# Mutating a minibinder against a Chryseobacterium Arm DNA-binding domain-containing protein

The target was an Arm DNA-binding domain-containing protein from Chryseobacterium.

Target sequence: MQTYSLLFYAKRVKNNSKISAIYLRITVGGIRTEISTGQTVKTSQWSIKLGKVSGISPNAKQLNCLLEGIRSRVFECYNTLFNEGKEITCENLRNKYLGIEDRKVSLIGVFKDHNSKMKELIGKEFSKGT

Starting binder sequence: MKEYTNEELLQIILNLKKKHPGDYDAVYDAFEEKFKGNKDALEAVPQASMVIGQLENLEGLSEAELREKILELLKDAREYLQQ

Modelled complex:
């Protein structure tokens, strides 16, 4: 059975910004791909060791919660591919994930302005048992 | 296989920091340009990128302290990336 691993890391945004963009790396069998999370963080607040936003502020908690949601969504993609009998590859996971994110990006754009919309999204996004 | 040691990356980062004092975007850009297309350094870019992003937090340290902290961050980043 092919397993996968996920890493979040932050890259500085060009043009002299103290802001970093958060990327997701998916690794399967030594092959890797990267996906933009669409999230940013103050560069000084990113913990390299923990791969997440440091601190306990509401903003840090919210962003780390979003990152955990991304991990859960990739796991859903993995389960879908596995149940369909498809090969687990970085490309397949990336494509499945991006297919889901395209639908959620149109909702997430509104959500970034109103943090309360996550509850509606959860109500439509159910998981069948593990 | 040619992998860059943490000590080699430390020296590259310190040299770039000296060339671009206080301009960490320039340090980052110079590092990426140095290793652009270098397949032997595929992990060096994300590892160093993570560390360069933290250099602002290290302002005010002595040179000896700075070297030790950068090396510690490089070790943490390498360990994290190898998961």

All structures and binding outcomes here were predicted from modelled interfaces, and none was measured.

## Round 1: G53R

Predicted binding strength for the G53R variant seemed lower than for the starting design. The mutation put a long, positive side chain in place of a glycine in binder helix 3. Neither version could be placed reliably on the target, so contacts offered no explanation. The start remained the running best.

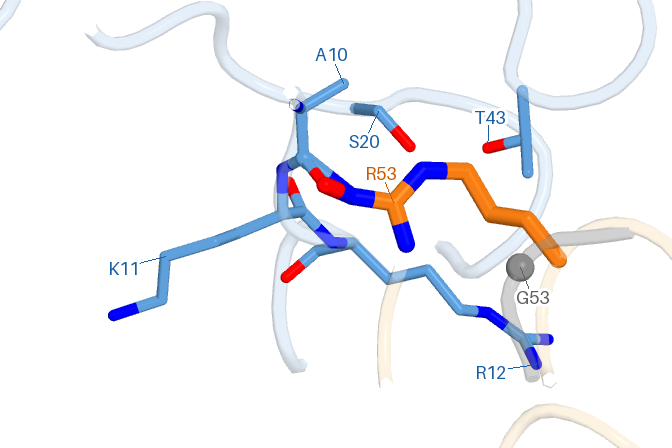
G53R near target K11, R12 and T43, with the old residue in gray, the new one in orange and target residues in blue. Throughout, dashed lines are the polar contacts of just the one model drawn; some don't hold up in repeat predictions, and the text doesn't count them.

## Round 2: D29A

A quick computational pass on D29A suggested that it hurt binding. Binder helix 2 lost a negative charge, but the docking was uncertain both before and after, leaving no particular contact to blame. D29 stayed.

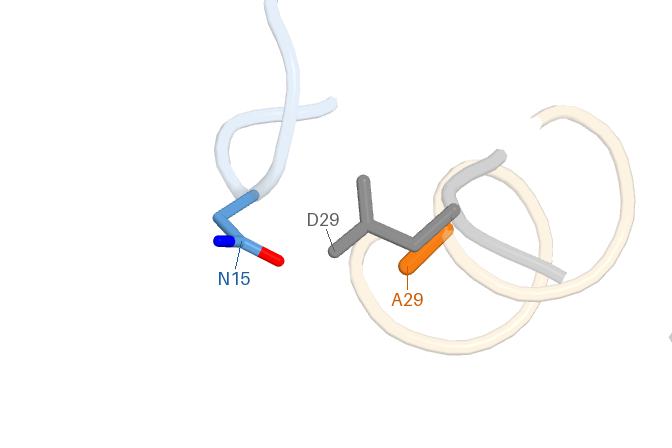
D29A near target N15, with the old binder laid onto the new pose.

## Round 3: D25M

In silico, the D25M variant's affinity declined relative to the running best. A short acid in binder helix 2 became a flexible hydrophobic residue, again without a trustworthy complex to interpret. The mutation was dropped.

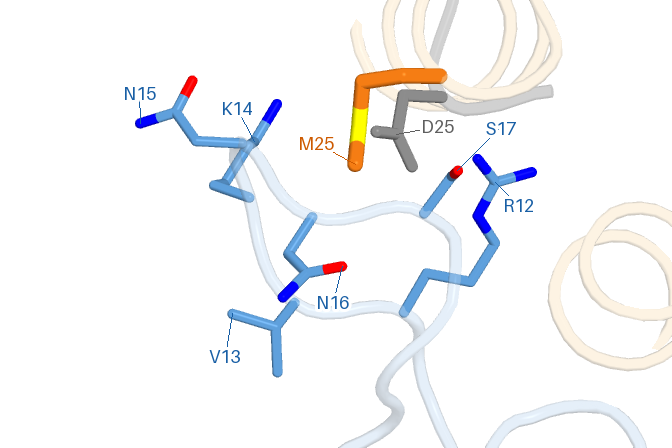
D25M beside the target stretch from R12 to S17.

## Round 4: P46E

Modelled binding strength for the P46E variant was far higher than for the running best, and the binder now took up a well-defined position. The new E46, in helix 3, formed a salt bridge with target R25, although it also lay near the like charge of target E34.

Pairing with the arginine plausibly anchored the binder. Removing proline, which cannot donate a backbone hydrogen bond, may also have steadied the helix. This variant became the running best.

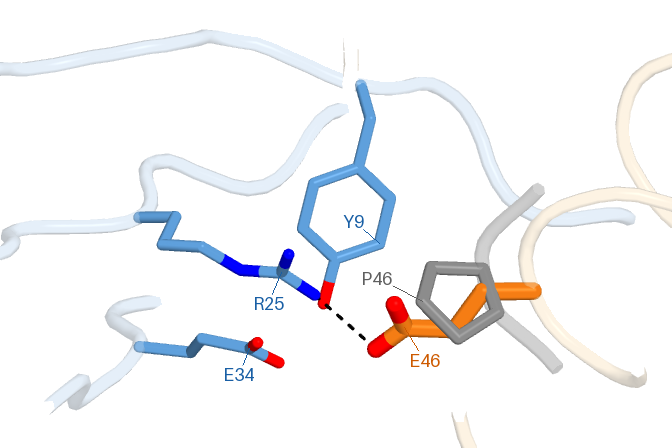
P46E with target Y9, R25 and E34.

## Round 5: E46Q and Y80S

On a quick pass, E46Q with Y80S was predicted to hurt binding. Binder Q46 traded the salt bridge to target R25 for a hydrogen bond and rested against target Y9. In binder helix 4, Y80 had lain against target L7, F8 and G51 and hydrogen-bonded to the F8 backbone, whereas S80 offered only a hydrogen bond to the backbone of target I48.

Elsewhere, binder E43 gained a salt bridge to target R25, but binder D25 lost its hydrogen bond to the target N16 backbone, and binder E32 its salt bridge to target R12. The new contacts apparently did not repay the lost charge pairing and aromatic packing, though the two mutations could not be judged separately. Neither was kept.

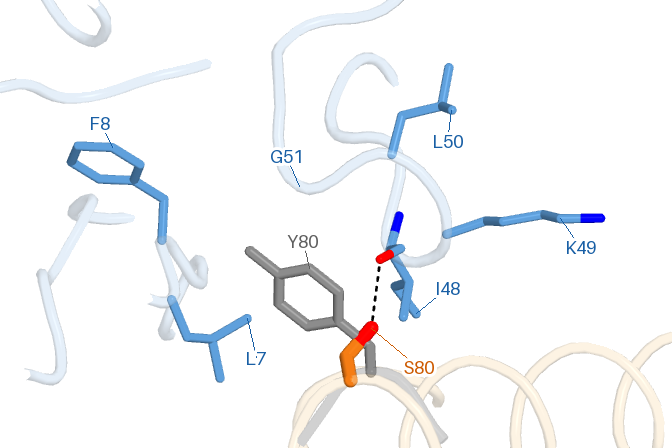
Y80S with target L7, F8, I48 and G51.

## Round 6: E32Q and Q83N

Computed affinity for the E32Q and Q83N variant fell far below that of the running best. Binder E32, in helix 2, had formed a salt bridge with target R12, and Q83, at the binder's C-terminus, had leaned on target L7. The variant had no dependable placement. Neutralizing the acid, shortening the terminal side chain or both could have been responsible, and the pair was discarded.

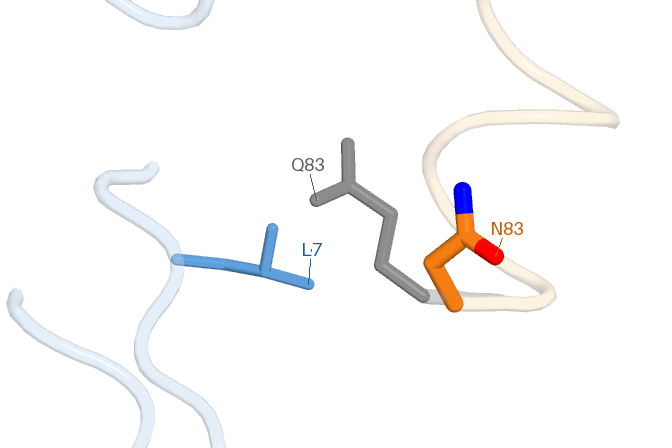
Q83N beside target L7.

## Round 7: D25R and E46L

Predicted binding strength with D25R and E46L was much lower than for the running best. Binder D25 had paired with target R12 and nestled against the target loop at N15, N16 and S17, hydrogen-bonding to the N16 and S17 backbone and the S17 side chain. Binder E46 had paired with target R25.

The variant no longer docked convincingly. An arginine at binder position 25 would be expected to repel target R12, and leucine could not replace the charge of E46, so both changes were suspect. Both acids were retained.

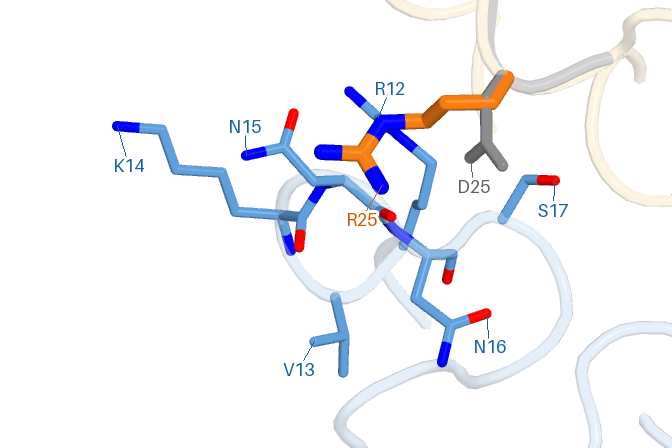
D25R against target R12 to S17, with the variant laid onto the earlier design's pose.

## Round 8: D29W and L73F

A quick pass on D29W with L73F predicted a large loss of binding. Binder D29 had made a salt bridge to target R12, while L73 in helix 4 had only grazed target I48. With the two aromatics present, the binding mode became uncertain. Lost charge pairing was one likely cause and added bulk another. The running best was unchanged.

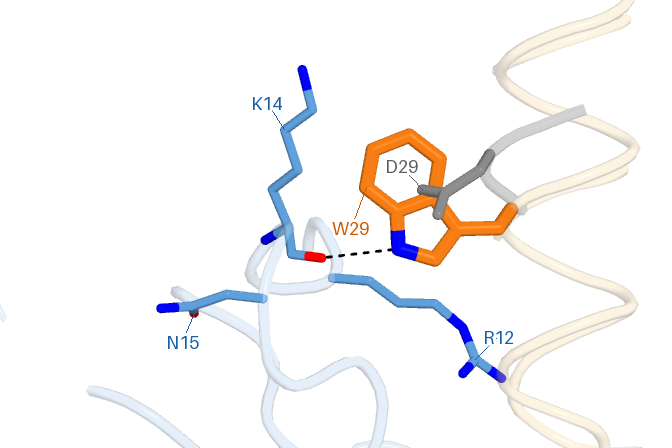
D29W with target R12, K14 and N15.

## Round 9: E43R and E56K

In silico, affinity declined sharply with E43R and E56K. Both reversed charges on binder helix 3, where E43 had brushed target R32 and E56 had formed a salt bridge with target K18. No reliable complex emerged. Positive side chains facing these basic residues were probably repelled, although the share of each was unknown. Neither was carried forward.

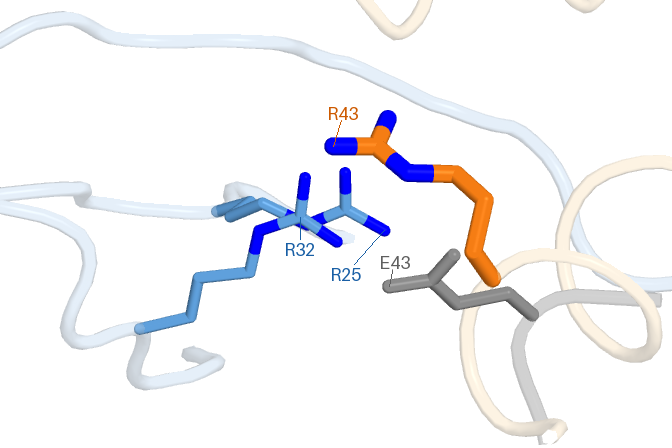
E43R with target R25 and R32.

## Round 10: E46Y

Binding strength for the E46Y variant was computed to be lower than for the running best. The binder tyrosine still lay against target R25, but the salt bridge was gone. This single mutation suggested that pairing with R25 was worth more than relief from the nearby negative charge of target E34. E46 stayed.

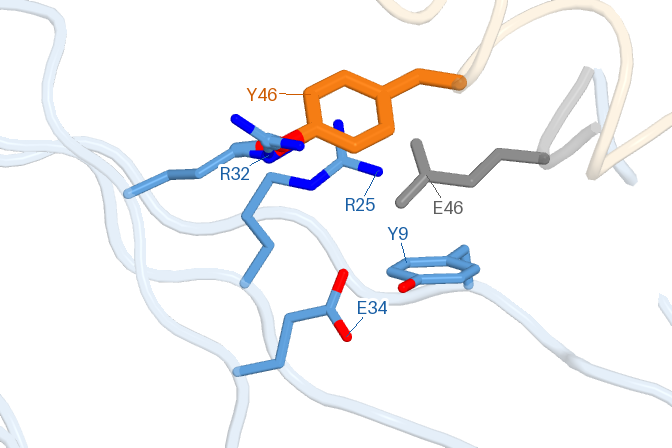
E46Y with target Y9, R25, R32 and E34.

## Round 11: D25E

In a quick modelling pass, D25E seemed to hurt binding. Binder E25 kept the salt bridge to target R12 and the hydrogen bonds to target S17, but it left target N16 and bonded to the N15 backbone instead. Binder E32 also lost its salt bridge to R12.

Since the charge was unchanged, the extra methylene probably fitted the loop less well and disturbed the arrangement of acids around the arginine. D25 was retained.

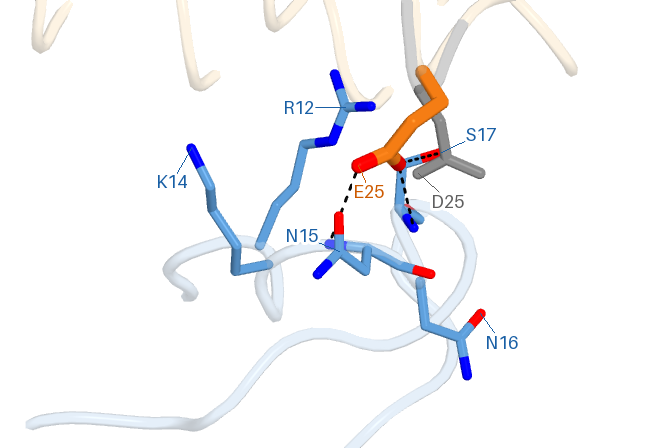
D25E with target R12, N15, N16 and S17.

## Round 12: S49E

In silico, the S49E variant's affinity improved over the running best. Neither serine nor glutamate at this site in binder helix 3 made a persistent target contact, although binder D25 gained a backbone hydrogen bond to target S17.

Nothing at the mutated site explained the gain. Glutamate favors helices more than serine does, and extra negative charge may have suited this basic target surface at a distance. S49E joined P46E in the running best.

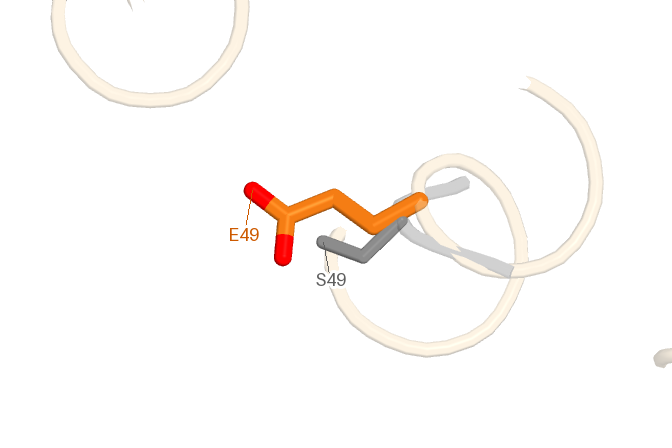
S49E, with no target residue close enough to be drawn.

## Round 13: E46I and Y80E

Expected binding strength with E46I and Y80E was far lower than for the running best. Isoleucine removed the binder charge that had paired with target R25. Glutamate removed the ring that had covered target L7, F8 and G51, along with its hydroxyl, and brought a charge to a largely nonpolar patch. Either change might explain why the variant could not be positioned with confidence. Both were dropped.

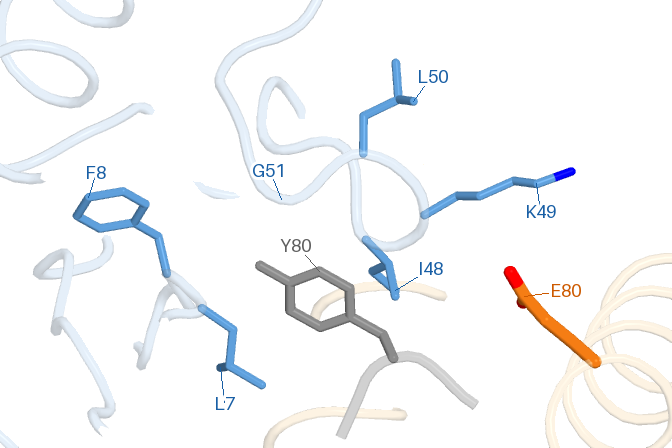
Y80E near target L7, F8 and G51, with the variant laid onto the earlier design's pose.

## Round 14: V51Y and L81E

A quick calculation on V51Y with L81E pointed to much weaker binding. Binder V51 in helix 3 had made only glancing contact with target I48, as had L81 in helix 4 with target L7 and R25. Such light contacts hardly accounted for the loss of a defined complex. A bulky ring or a new charge in place of these aliphatic residues may have upset the binder's own packing. The pair was set aside.

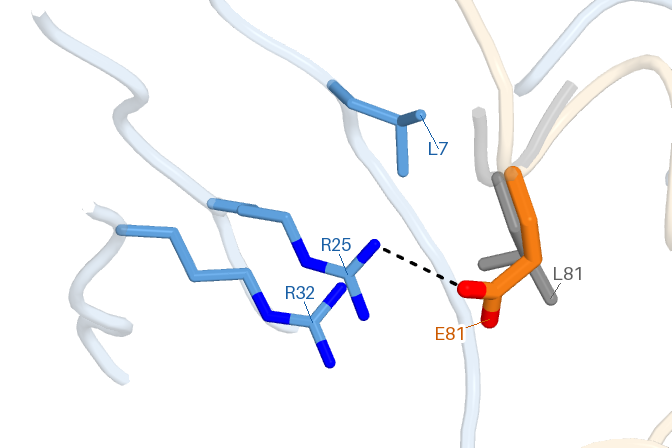
L81E with target L7, R25 and R32.

## Round 15: L10A and L42E

Modelled affinity for the L10A and L42E variant rose above that of the running best. Binder positions 10, in helix 1, and 42, in helix 3, had no lasting contact with the target before or after, so the effect appeared indirect. Altered helix packing or the added negative charge could have contributed, but neither mutation was tested alone. Both were carried forward.

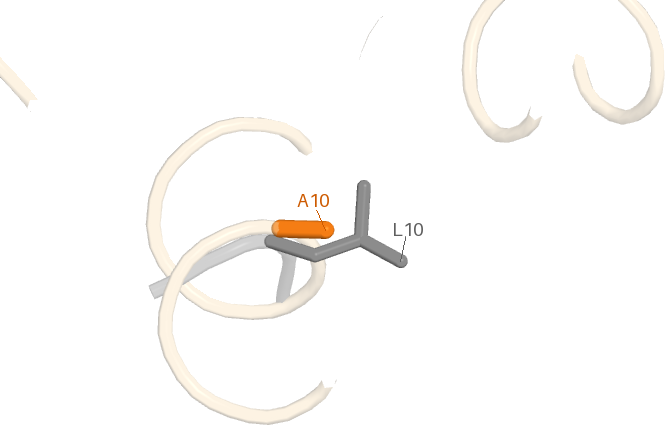
L10A, with no target residue near enough to appear.

## Round 16: Q54E and Y80Q

Predicted binding strength with Q54E and Y80Q was far below that of the running best. Binder Q54, in helix 3, had hydrogen-bonded to the backbone of target T43 and W46 and sat against target I48. Binder Y80 had occupied the target patch of L7, F8 and G51.

The variant's placement was unresolved. Glutamate lacks the amide with which glutamine donates hydrogen bonds to backbone carbonyls, and glutamine lacks tyrosine's broad ring, so either loss could have mattered. Neither mutation was kept.

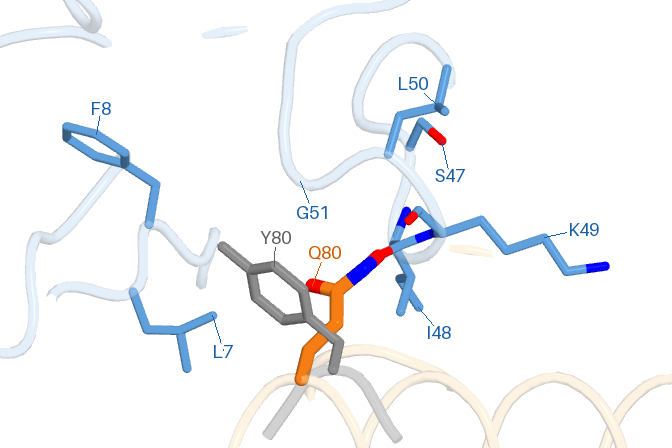
Y80Q with target L7, F8, I48 and G51.

## Round 17: F31L and K34I

On a quick pass, F31L with K34I was predicted to help binding. Both sites lay in binder helix 2, and neither the old nor the new residues engaged the target consistently, leaving the gain unexplained by contacts. One possibility was that the pair helped settle the helix that presented binder D25, D29 and E32 to target R12. Both entered the running best.

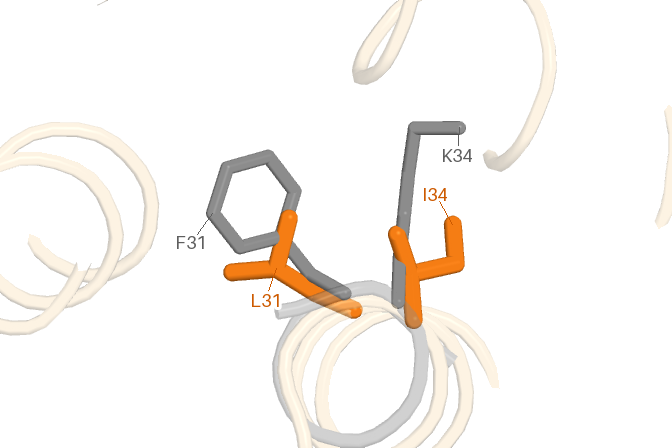
F31L and K34I, with no target residue within drawing distance.

## The overall best design

The design from round 17 was the overall best, with far stronger predicted binding than the start and a confidently modelled interface. It carried L10A, F31L, K34I, L42E, P46E and S49E, of which only P46E lay in steady contact with the target.

Final binder sequence: MKEYTNEELAQIILNLKKKHPGDYDAVYDALEEIFKGNKDAEEAVEQAEMVIGQLENLEGLSEAELREKILELLKDAREYLQQ

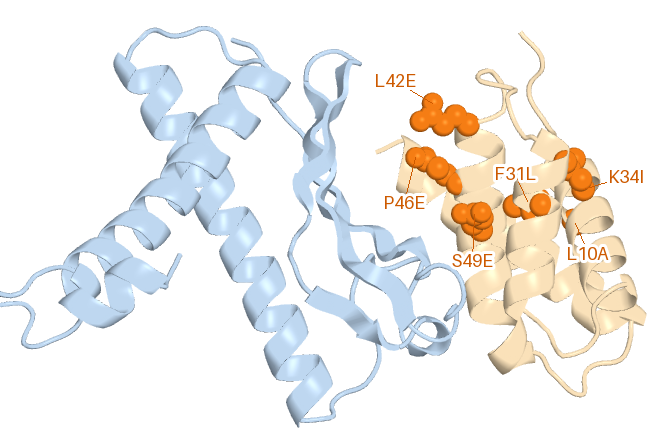
The whole final complex, with the target in pale blue, the binder in pale orange and side chains that differ from the start as orange spheres.

## What this target wants from a binder

The predictions favored acids facing the target's arginines. In the final model, binder D25, D29 and E32 all formed salt bridges with target R12, D29 also reached target K14, and binder Y28 lay against target R12 and S17. Length mattered at binder position 25, where aspartate suited the target's N15 to S17 loop better than glutamate. At binder position 46, glutamate paired with target R25 and outperformed both proline and tyrosine.

The rest of the modelled interface relied on packing and on hydrogen bonds to the target backbone. Binder Y80 supplied an aromatic ring for target L7, F8 and G51 and a hydrogen bond to F8. The binder's neutral amides reached the backbone too, Q54 at target T43 and W46 and N57 at target S44. Binder M50 and Q54 covered target I48, and binder D76 rested on target K49. Keeping these side chains looked favorable, though Y80 and Q54 were changed only in double mutants, and Y28, M50, N57 and D76 were never varied.

The predictions disfavored variants that neutralized or reversed the interface acids, gave up Y80, or put bulk or charge at the lightly contacting binder residues V51, L73 and L81, with much of that evidence coming from paired mutations. Once E46 was in place, they favored leaving the contact residues alone and changing positions outside the interface, in some cases to glutamate.